The target was a KilA-N domain-containing protein from Trichomonas vaginalis.

Target sequence: MLDEIHRQEREEMENKLEAKDKSIQKRIPRSVPKGKEKNYKYMIYTEELENEEDRDMVMLHLVRRNNKSFYDLAKIYKSDRNWFYRENLPISMTPNEDVKQIVQDTLPQTHYDIKGCTILTFKEDLPLLKEKITEYFDNFKQAE

Starting minibinder: MTFEEFAAALRSGNSRMSPLRILAEYRRFKRALGPASPRAMRELARRLRRYLSSRYPPVVEEIQ

Here is the predicted structure of the unmutated complex.
């Protein structure tokens, strides 16, 4: 009974290497619900369109994942398709909806097509979008 | 899509293309034809303006 609990704690320490963050000593035990709410990752990655005539456009994919489900995106994360990335996001944040709103507030209606978790836009618009999206994420942490 | 198909779609006002796709097609033809066919491009621009004005009014045709 106690040996199993001790083994689980040892595995957590070994796997997480929480020693790099001295505030880990105060963290909520793994079974406590809300503590892991800051383990979400957010990425916007690019997709090239198939047709040569669409070479001036790009598809953006909006994804939010917890640490375990983000594993499936590791190849994209490490590639030049990774256009924007943040981690340690709280679950209370709604990044997909907020990013879509930023696009709509930033660009003319002729410059975007939003469907679900994808945004089709012109490559020329990416620098401005990245600036506004970065500003939002940086300011969100301050407003919490 | 061909120039004639695009021009016809704009004239009919019955295209299913999103505003982004319409602008993308216009830019493609401008890139390909603009210096060589200024009269054709002026006509296409005129049709584009009419199409966007009638289909995407910037204001409130809320309930028609």
């Amino acid at each position: 009974m106690l040996d199993e609990i001790h083994r689980q704690e040892r595995e957590e320490m070994e796997n997480k290497l929480e020693a790099k963050d001295k505030s880990i000593q105060k963290r909520i035990p793994r079974s406590v619900p809300k503590g892991k709410e800051k383990n979400y990752k957010y990425m916007i990655y690019t997709e090239e369109l198939e047709n040569e005539e669409d070479r001036d456009m790009v598809m953006l994919h909006l994804v939010r994942r917890n640490n375990k489900s983000f594993y499936d995106l590791a190849k994209i994360y490490k590639s030049d398709r990774n256009w924007f990335y943040r981690e340690n996001l709280p679950i209370s944040m709604t990044p997909n909806e907020d990013v879509k709103q930023i696009v709509q507030d930033t660009l003319p209606q002729t410059h975007y097509d939003i469907k679900g978790c994808t945004i089709l836009t012109f490559k020329e618009d990416l620098p401005l979008l990245k600036e506004k999206i970065t500003e939002y994420f940086d300011n969100f942490k301050q407003a919490e | 899509m061909t120039f004639e198909e695009f021009a016809a779609a704009l004239r009919s006002g019955n295209s299913r293309m999103s505003p982004l796709r319409i602008l993308a097609e216009y830019r493609r033809f401008k890139r390909a034809l603009g210096p060589a066919s200024p009269r054709a491009m002026r006509e296409l621009a005129r049709r584009l303006r009419r199409y966007l004005s009638s289909r995407y009014p910037p204001v409130v045709e809320e309930i028609q």

Every structure and outcome here came from computation, with nothing measured at the bench.

## Round 1: positions 20, 23 and 24

We began with Leu20Ala, Leu23Gln and Ala24Asp, which together made a poorer predicted binder. In the starting design, our first reference, these residues on the binder's second helix all rested against target Phe122. Leu20 also reached the target's Met57, His111, Tyr112 and Leu120. The variant could not be placed reliably, probably because a greasy face had become smaller and more polar.

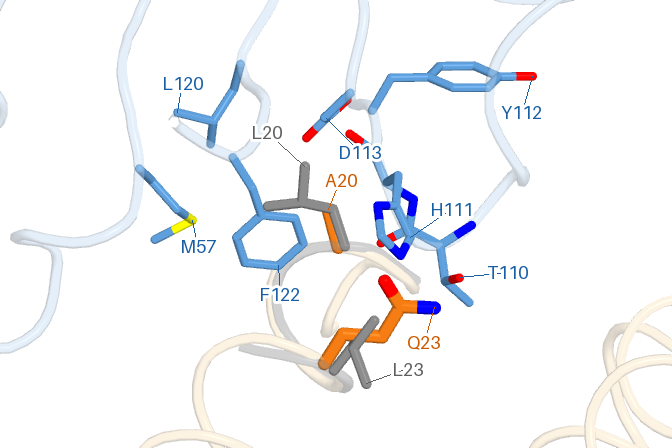
Leu20Ala and Leu23Gln are overlaid on the earlier pose near target Met57, His111 and Phe122, with old side chains gray, new ones orange and target residues blue. In every panel, a dashed line is a polar contact in that particular model; some don't hold up in repeat predictions, and the text doesn't count them.

## Round 2: position 25

With Glu25Arg, computed binding went up. The binder's glutamate had sat beside target Glu53, negative against negative. Arginine instead lay along Glu53 and formed salt bridges with it and neighboring Asp54. Trading repulsion for attraction at this acidic loop likely explained the gain, and the variant became the reference.

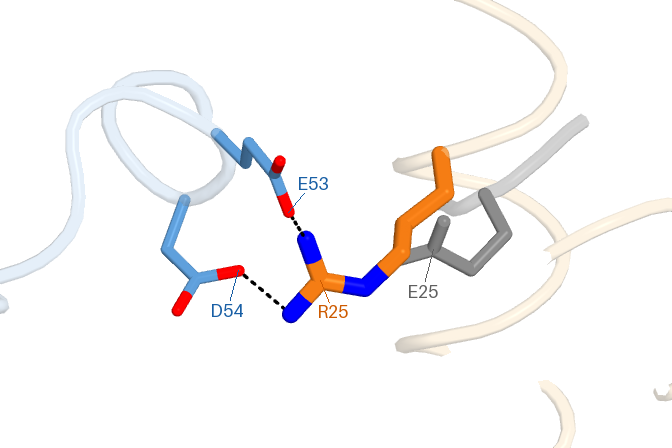
Glu25Arg is shown with target Glu53 and Asp54.

## Round 3: positions 18, 25, 27 and 59

Ser18Glu, Arg25Tyr, Arg27Tyr and Val59Ser were predicted to destabilize the complex severely. No dependable pose emerged, so we could only ask what had been given up. Tyrosines could not replace Arg25's salt bridges or the one from Arg27 to target Glu124. Ser18 had hydrogen-bonded to target Asp113, which a glutamate might repel, and Val59 had touched target Thr110. The reference stood.

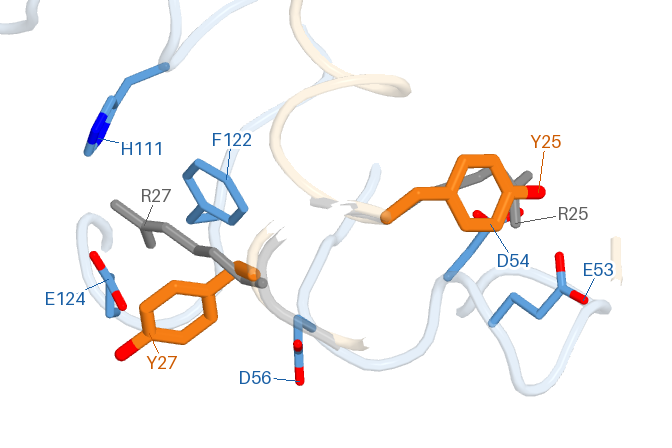
Arg27Tyr and Arg25Tyr are overlaid on the earlier pose near target Glu53, Asp54, Phe122 and Glu124.

## Round 4: positions 21, 25, 56 and 59

Next came Arg21Trp, Arg25Phe, Tyr56Phe and Val59Met, a far poorer predicted binder. Both arginines had paired with target Asp54, and Arg21 had also leaned on target Leu120. Uncharged rings facing an acidic loop were a plausible reason the binder found no convincing position, although the other mutations could have contributed.

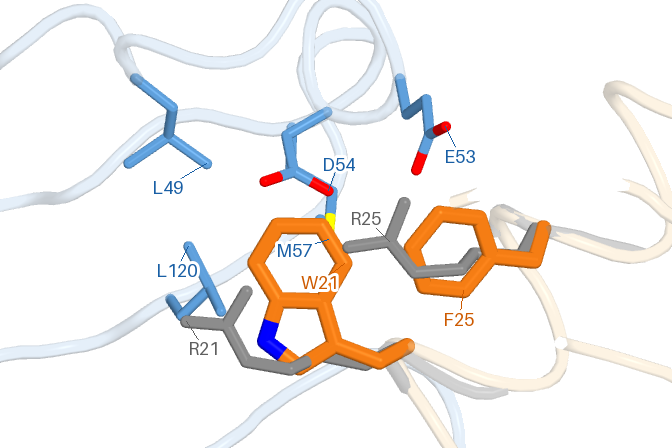
Arg21Trp and Arg25Phe are overlaid on the earlier pose near target Glu53, Asp54 and Leu120.

## Round 5: positions 1 and 20

Computed binding went down sharply with Met1Arg and Leu20Gln, and the pose became uncertain. The binder's Met1 had reached target Glu53 through its backbone, which arginine could also offer. Suspicion therefore fell on Gln20, whose amide would be poorly satisfied among the target's Met57, Leu120 and Phe122.

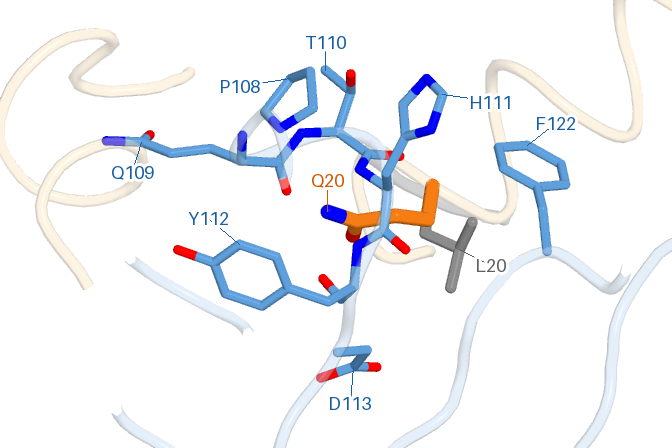
Leu20Gln is overlaid on the earlier pose near target His111, Tyr112 and Phe122.

## Round 6: positions 24 and 31

The pair Ala24Val and Arg31Tyr gave a much poorer predicted binder, with no trustworthy pose. Ala24 had fitted against target Met57 and Phe122, where a branched side chain may have been too bulky. Tyr31 also gave up a salt bridge to target Asp56, and we could not separate the two effects.

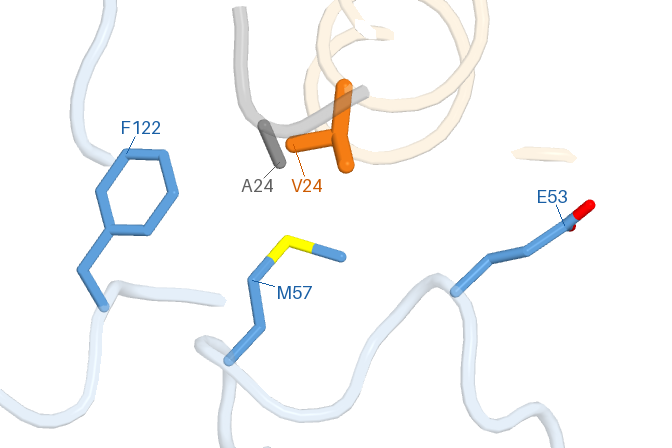
Ala24Val is shown with target Glu53, Met57 and Phe122.

## Round 7: position 20

Leu20Ile was predicted to stabilize the complex. Isoleucine kept leucine's contacts with the target's Met57, His111, Tyr112, Leu120 and Phe122, and added Thr110 and Thr121. The two side chains are equally large and both hydrophobic, so the branch nearer the backbone apparently fitted this pocket better. This became the reference.

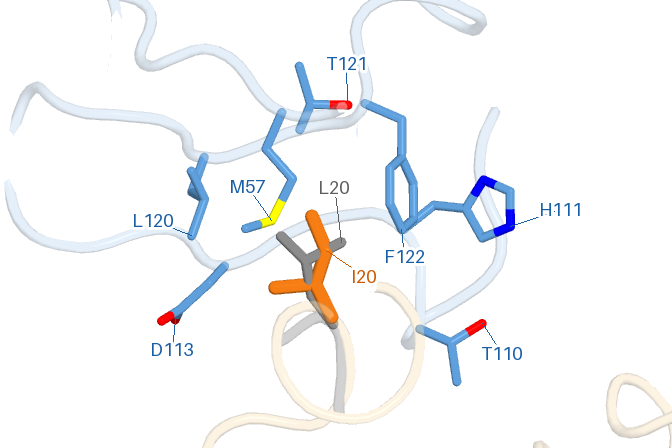
Leu20Ile is shown among target Met57, Thr110, His111, Leu120, Thr121 and Phe122.

## Round 8: positions 20, 28 and 56

Ile20Gln, Arg28Val and Tyr56Phe sent computed binding steeply down. The binder's Arg28 had rested on target Glu53, while its Tyr56 had no lasting contact. As in round 5, a variant with glutamine at position 20 lacked a reliable pose, again suggesting that the pocket needed a hydrocarbon side chain.

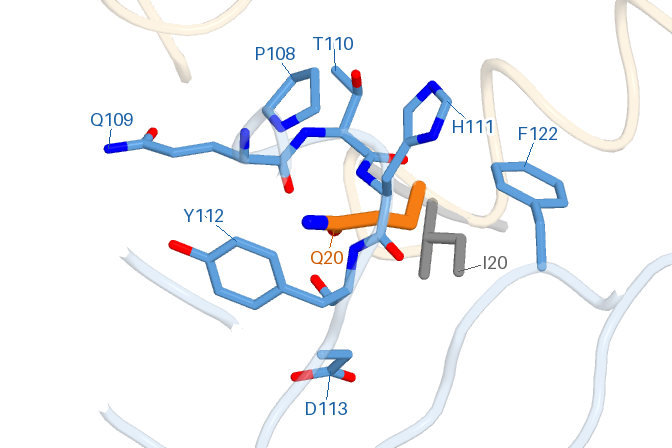
Ile20Gln is overlaid on the earlier pose near target His111, Tyr112 and Phe122.

## Round 9: positions 1, 27 and 56

Met1Gln, Arg27His and Tyr56Ile produced a poorer predicted binder. Arg27 had hydrogen-bonded to target His111, lain on Phe122 and formed a salt bridge with Glu124. The shorter, mostly neutral histidine kept none of this, probably the main cost. Residue 1 still only grazed the target, Ile56 picked up target Gln109, and binder Glu62 let go of target Thr110.

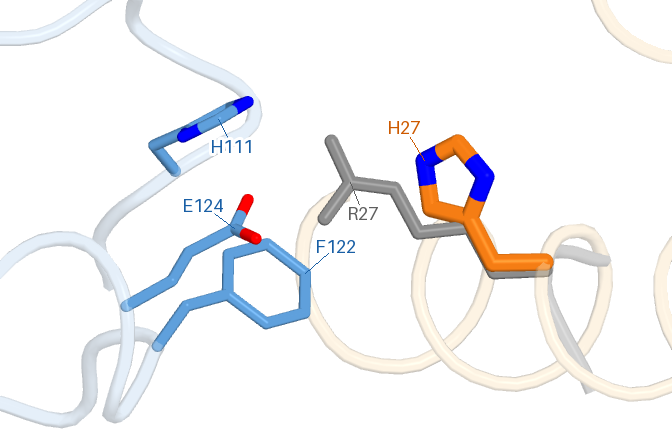
Arg27His is shown with target His111, Phe122 and Glu124.

## Round 10: position 23

Leu23Phe was predicted to destabilize the complex. Leucine had touched target Phe122, and the ring reached Thr110 and His111 as well. Elsewhere, the binder's Arg27 and Arg28 replaced Arg31 in pairing with target Asp56, and its Pro19 slipped off target Thr110. These exchanges did not clearly explain the loss, but they showed that broader contact was no guarantee of improvement.

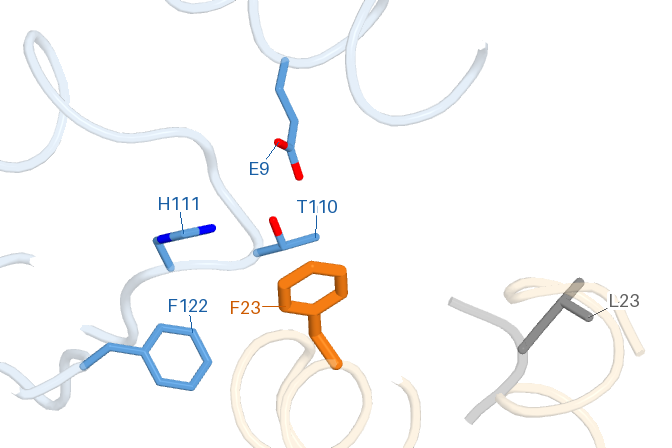
Leu23Phe is shown near target Thr110, His111 and Phe122, with the old binder overlaid on the new pose.

## Round 11: positions 18, 28, 31 and 56

Under Ser18Leu, Arg28Lys, Arg31Ile and Tyr56Phe, computed binding went down. Leu18 still met target Asp113 and Phe56 stayed clear, but Lys28 only brushed target Glu53. Ile31 escaped the like charge of target Arg55 while losing the salt bridge to Asp56. The binder shifted, and its Glu62 left target Thr110. A looser hold on the acidic loop may have been responsible.

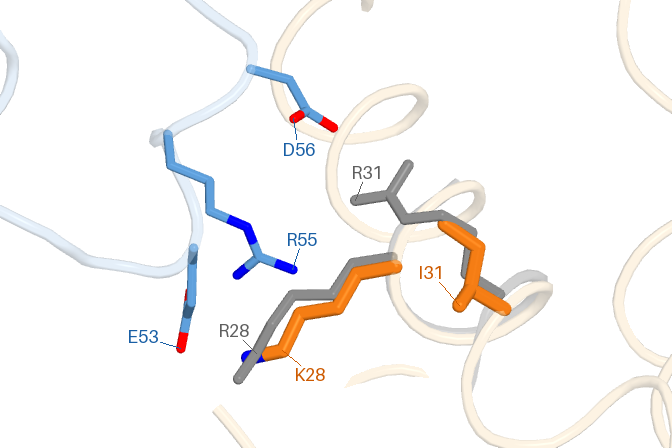
Arg28Lys and Arg31Ile are shown with target Glu53, Arg55 and Asp56.

## Round 12: position 41

Met41Ile, in the binder's third helix, yielded a poorer predicted binder. Neither side chain made lasting contact with the target. Binder Glu62 lost its hold on target Thr110, so any effect was presumably indirect.

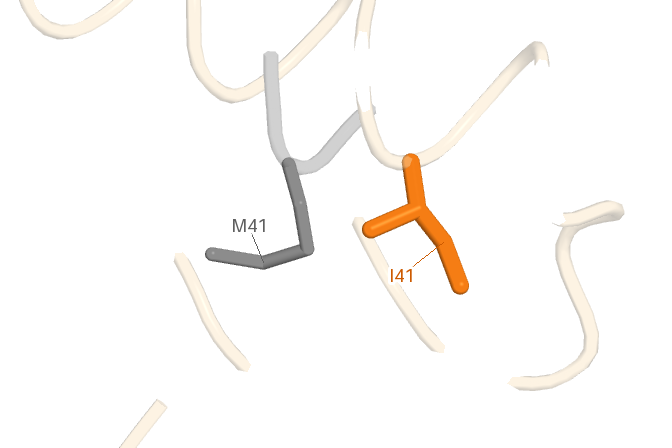
Met41Ile is shown with the old binder overlaid on the new pose and no target residue close enough to draw.

## Round 13: position 32

Ala32Glu left computed binding about the same. Neither residue engaged the target, which probably made the new charge easy to tolerate. Binder Glu62 gained a hydrogen bond to target His111 and stopped nestling against Thr110. The round 7 design remained the reference.

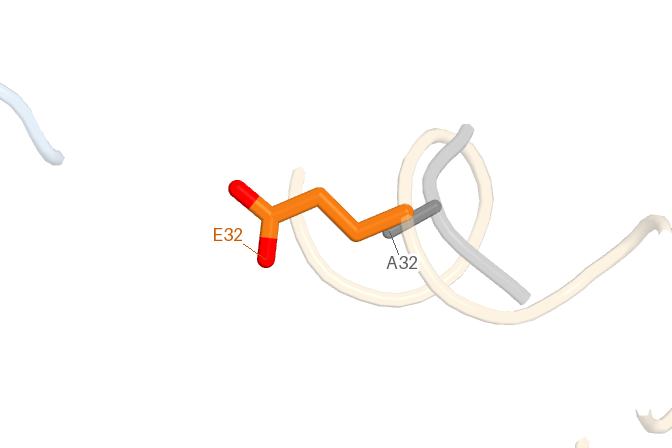
Ala32Glu is shown with no target residue close enough to draw.

## Round 14: positions 23, 47, 58 and 62

Together, Leu23Phe, Arg47Asp, Pro58Ile and Glu62Asp made a better predicted binder. Phe23 again spread across target Thr110, His111 and Phe122, and binder Arg27 added a salt bridge to target Asp56. In the binder's tail, Ile58 reached target Gln109, which proline had not, while Asp62 exchanged target Pro108 and Thr110 for a hydrogen bond to His111. Position 47 stayed out of contact.

Since Phe23 alone had lowered computed binding, its companions evidently mattered, though we could not say which. All four entered the reference.

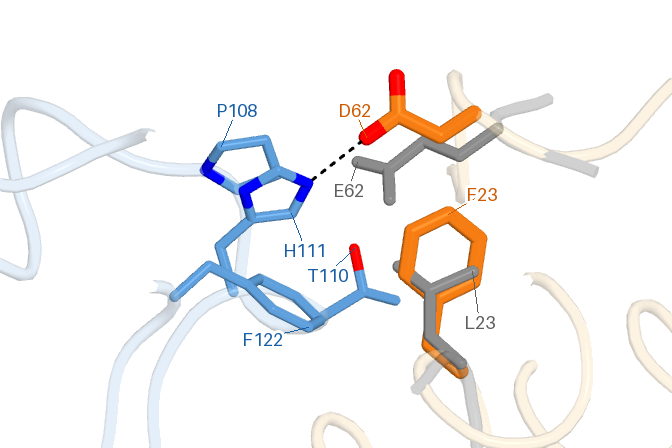
Leu23Phe and Glu62Asp are shown with target Pro108, Thr110, His111 and Phe122.

## Round 15: positions 22 and 57

Computed binding went up with Ile22Leu and Pro57Gly. Neither position held the target before or after. Binder Arg31 moved away from the positive target Arg55, and binder Ser18 eased off target Asp113. Glycine may have let the tail settle differently, but the contacts offered no firm explanation. Both mutations were carried forward.

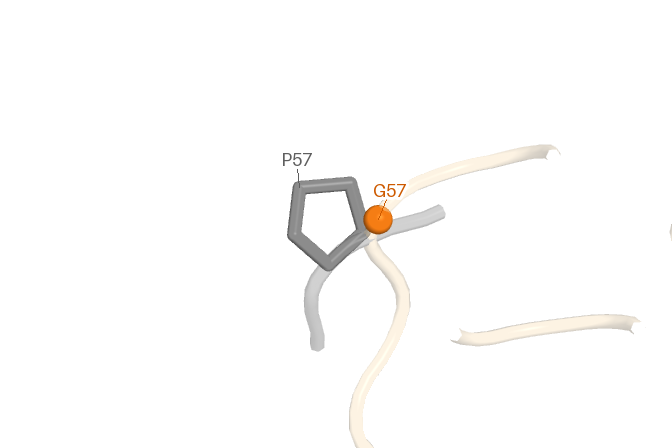
Pro57Gly is shown with no target residue close enough to draw.

## Round 16: positions 18, 19, 25 and 27

Ser18Gln, Pro19Phe, Arg25Phe and Arg27Tyr were predicted to destabilize the complex greatly, leaving no credible pose. Ser18 and Pro19 had only skimmed the target. Arg25, however, had paired with target Glu53 and Asp54, and Arg27 with target Asp56 and Glu124. As in round 3, trading these charges for rings seemed the likeliest cause.

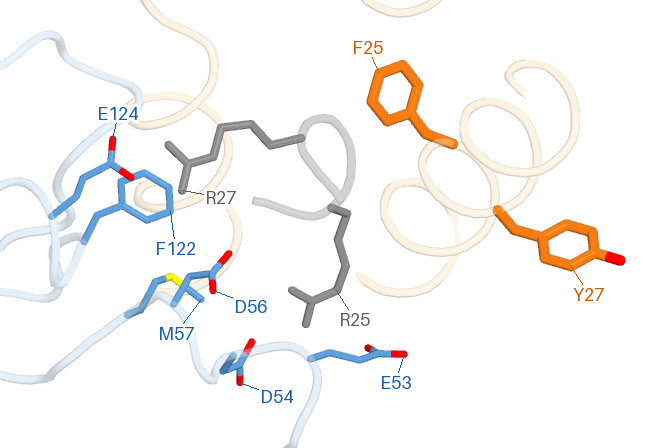
Arg27Tyr and Arg25Phe are overlaid on the earlier pose near target Glu53, Asp54, Asp56 and Glu124.

## Round 17: positions 19 and 52

With Pro19Glu and Leu52Lys we got a far poorer predicted binder. Glu19 pressed on target Thr110, which proline had just grazed, while Lys52 lost leucine's faint contact there. Binder Ile58 left target Gln109 and Met1 lost its hydrogen bond to target Glu53, although Arg28 gained links to the acidic loop. The new charges may have disturbed the binder's own packing, but the contacts did little to explain so large a drop.

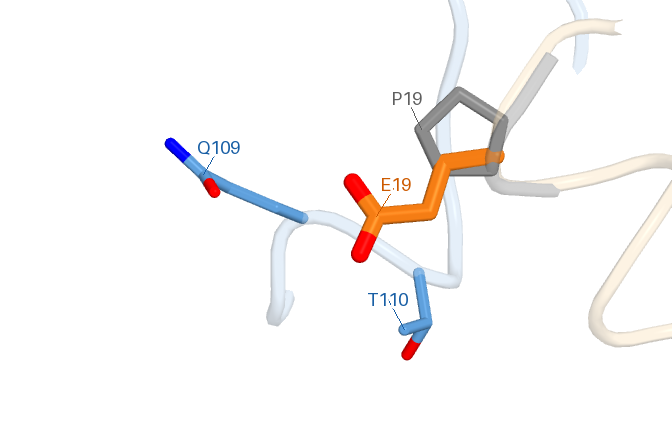
Pro19Glu is shown with target Gln109 and Thr110.

## Round 18: positions 41, 60 and 63

Met41Ile, Val60Pro and Ile63Val were predicted to stabilize the complex. Positions 41 and 63 remained out of contact, and Pro60 touched target Thr110 more lightly than valine had. The new contacts lay elsewhere: binder Ser18 met target Asp113, Arg21 reached target Met57, and Arg28 hydrogen-bonded to the backbone of target Glu53. The benefit was presumably indirect, and Met41Ile alone had been unfavorable in an earlier background. All three were kept.

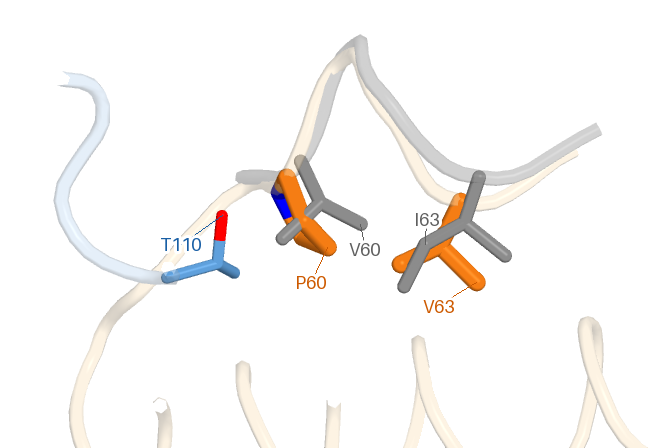
Val60Pro and Ile63Val are shown with target Thr110.

## The design and its interface

That round gave us the best design overall, a far better predicted binder than the start, with a confidently modelled interface. It carried the mutations from rounds 2, 7, 14, 15 and 18.

Final sequence: MTFEEFAAALRSGNSRMSPIRLFARYRRFKRALGPASPRAIRELARDLRRYLSSRYGIVPEDVQ

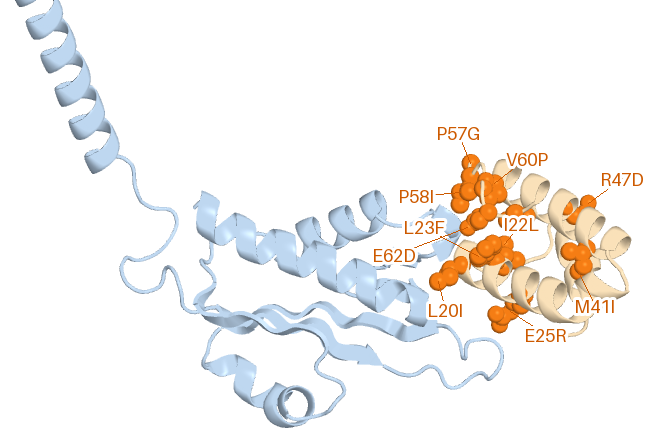
The final complex is shown with the target pale blue, the binder pale orange and side chains that differ from the start as orange spheres.

So what did this target want? The predictions favored a hydrophobic face on the binder's second helix, set against the target's Met57, Leu120 and Phe122. Isoleucine at position 20 anchored it, with a small alanine at 24. Phenylalanine at 23 was favored only alongside other mutations.

Around that face, the predictions favored arginines: Arg21 toward target Asp54, Arg25 toward Glu53 and Asp54, Arg27 toward Asp56 and Glu124, and Arg28 toward Glu53 and Asp56. In the binder's tail, Ile58 and Asp62 added contacts with target Gln109 and Thr110, though neither was tested alone.

The clearest thing to avoid was an acid at position 25. Combined mutations also argued against polar residues at 20, bulk or charge at 24, new charges at 19 and 52, and rings in place of the interface arginines. Above all, the predictions favored a well-fitted hydrophobic anchor, bordered by long, positive side chains reaching the target's acids.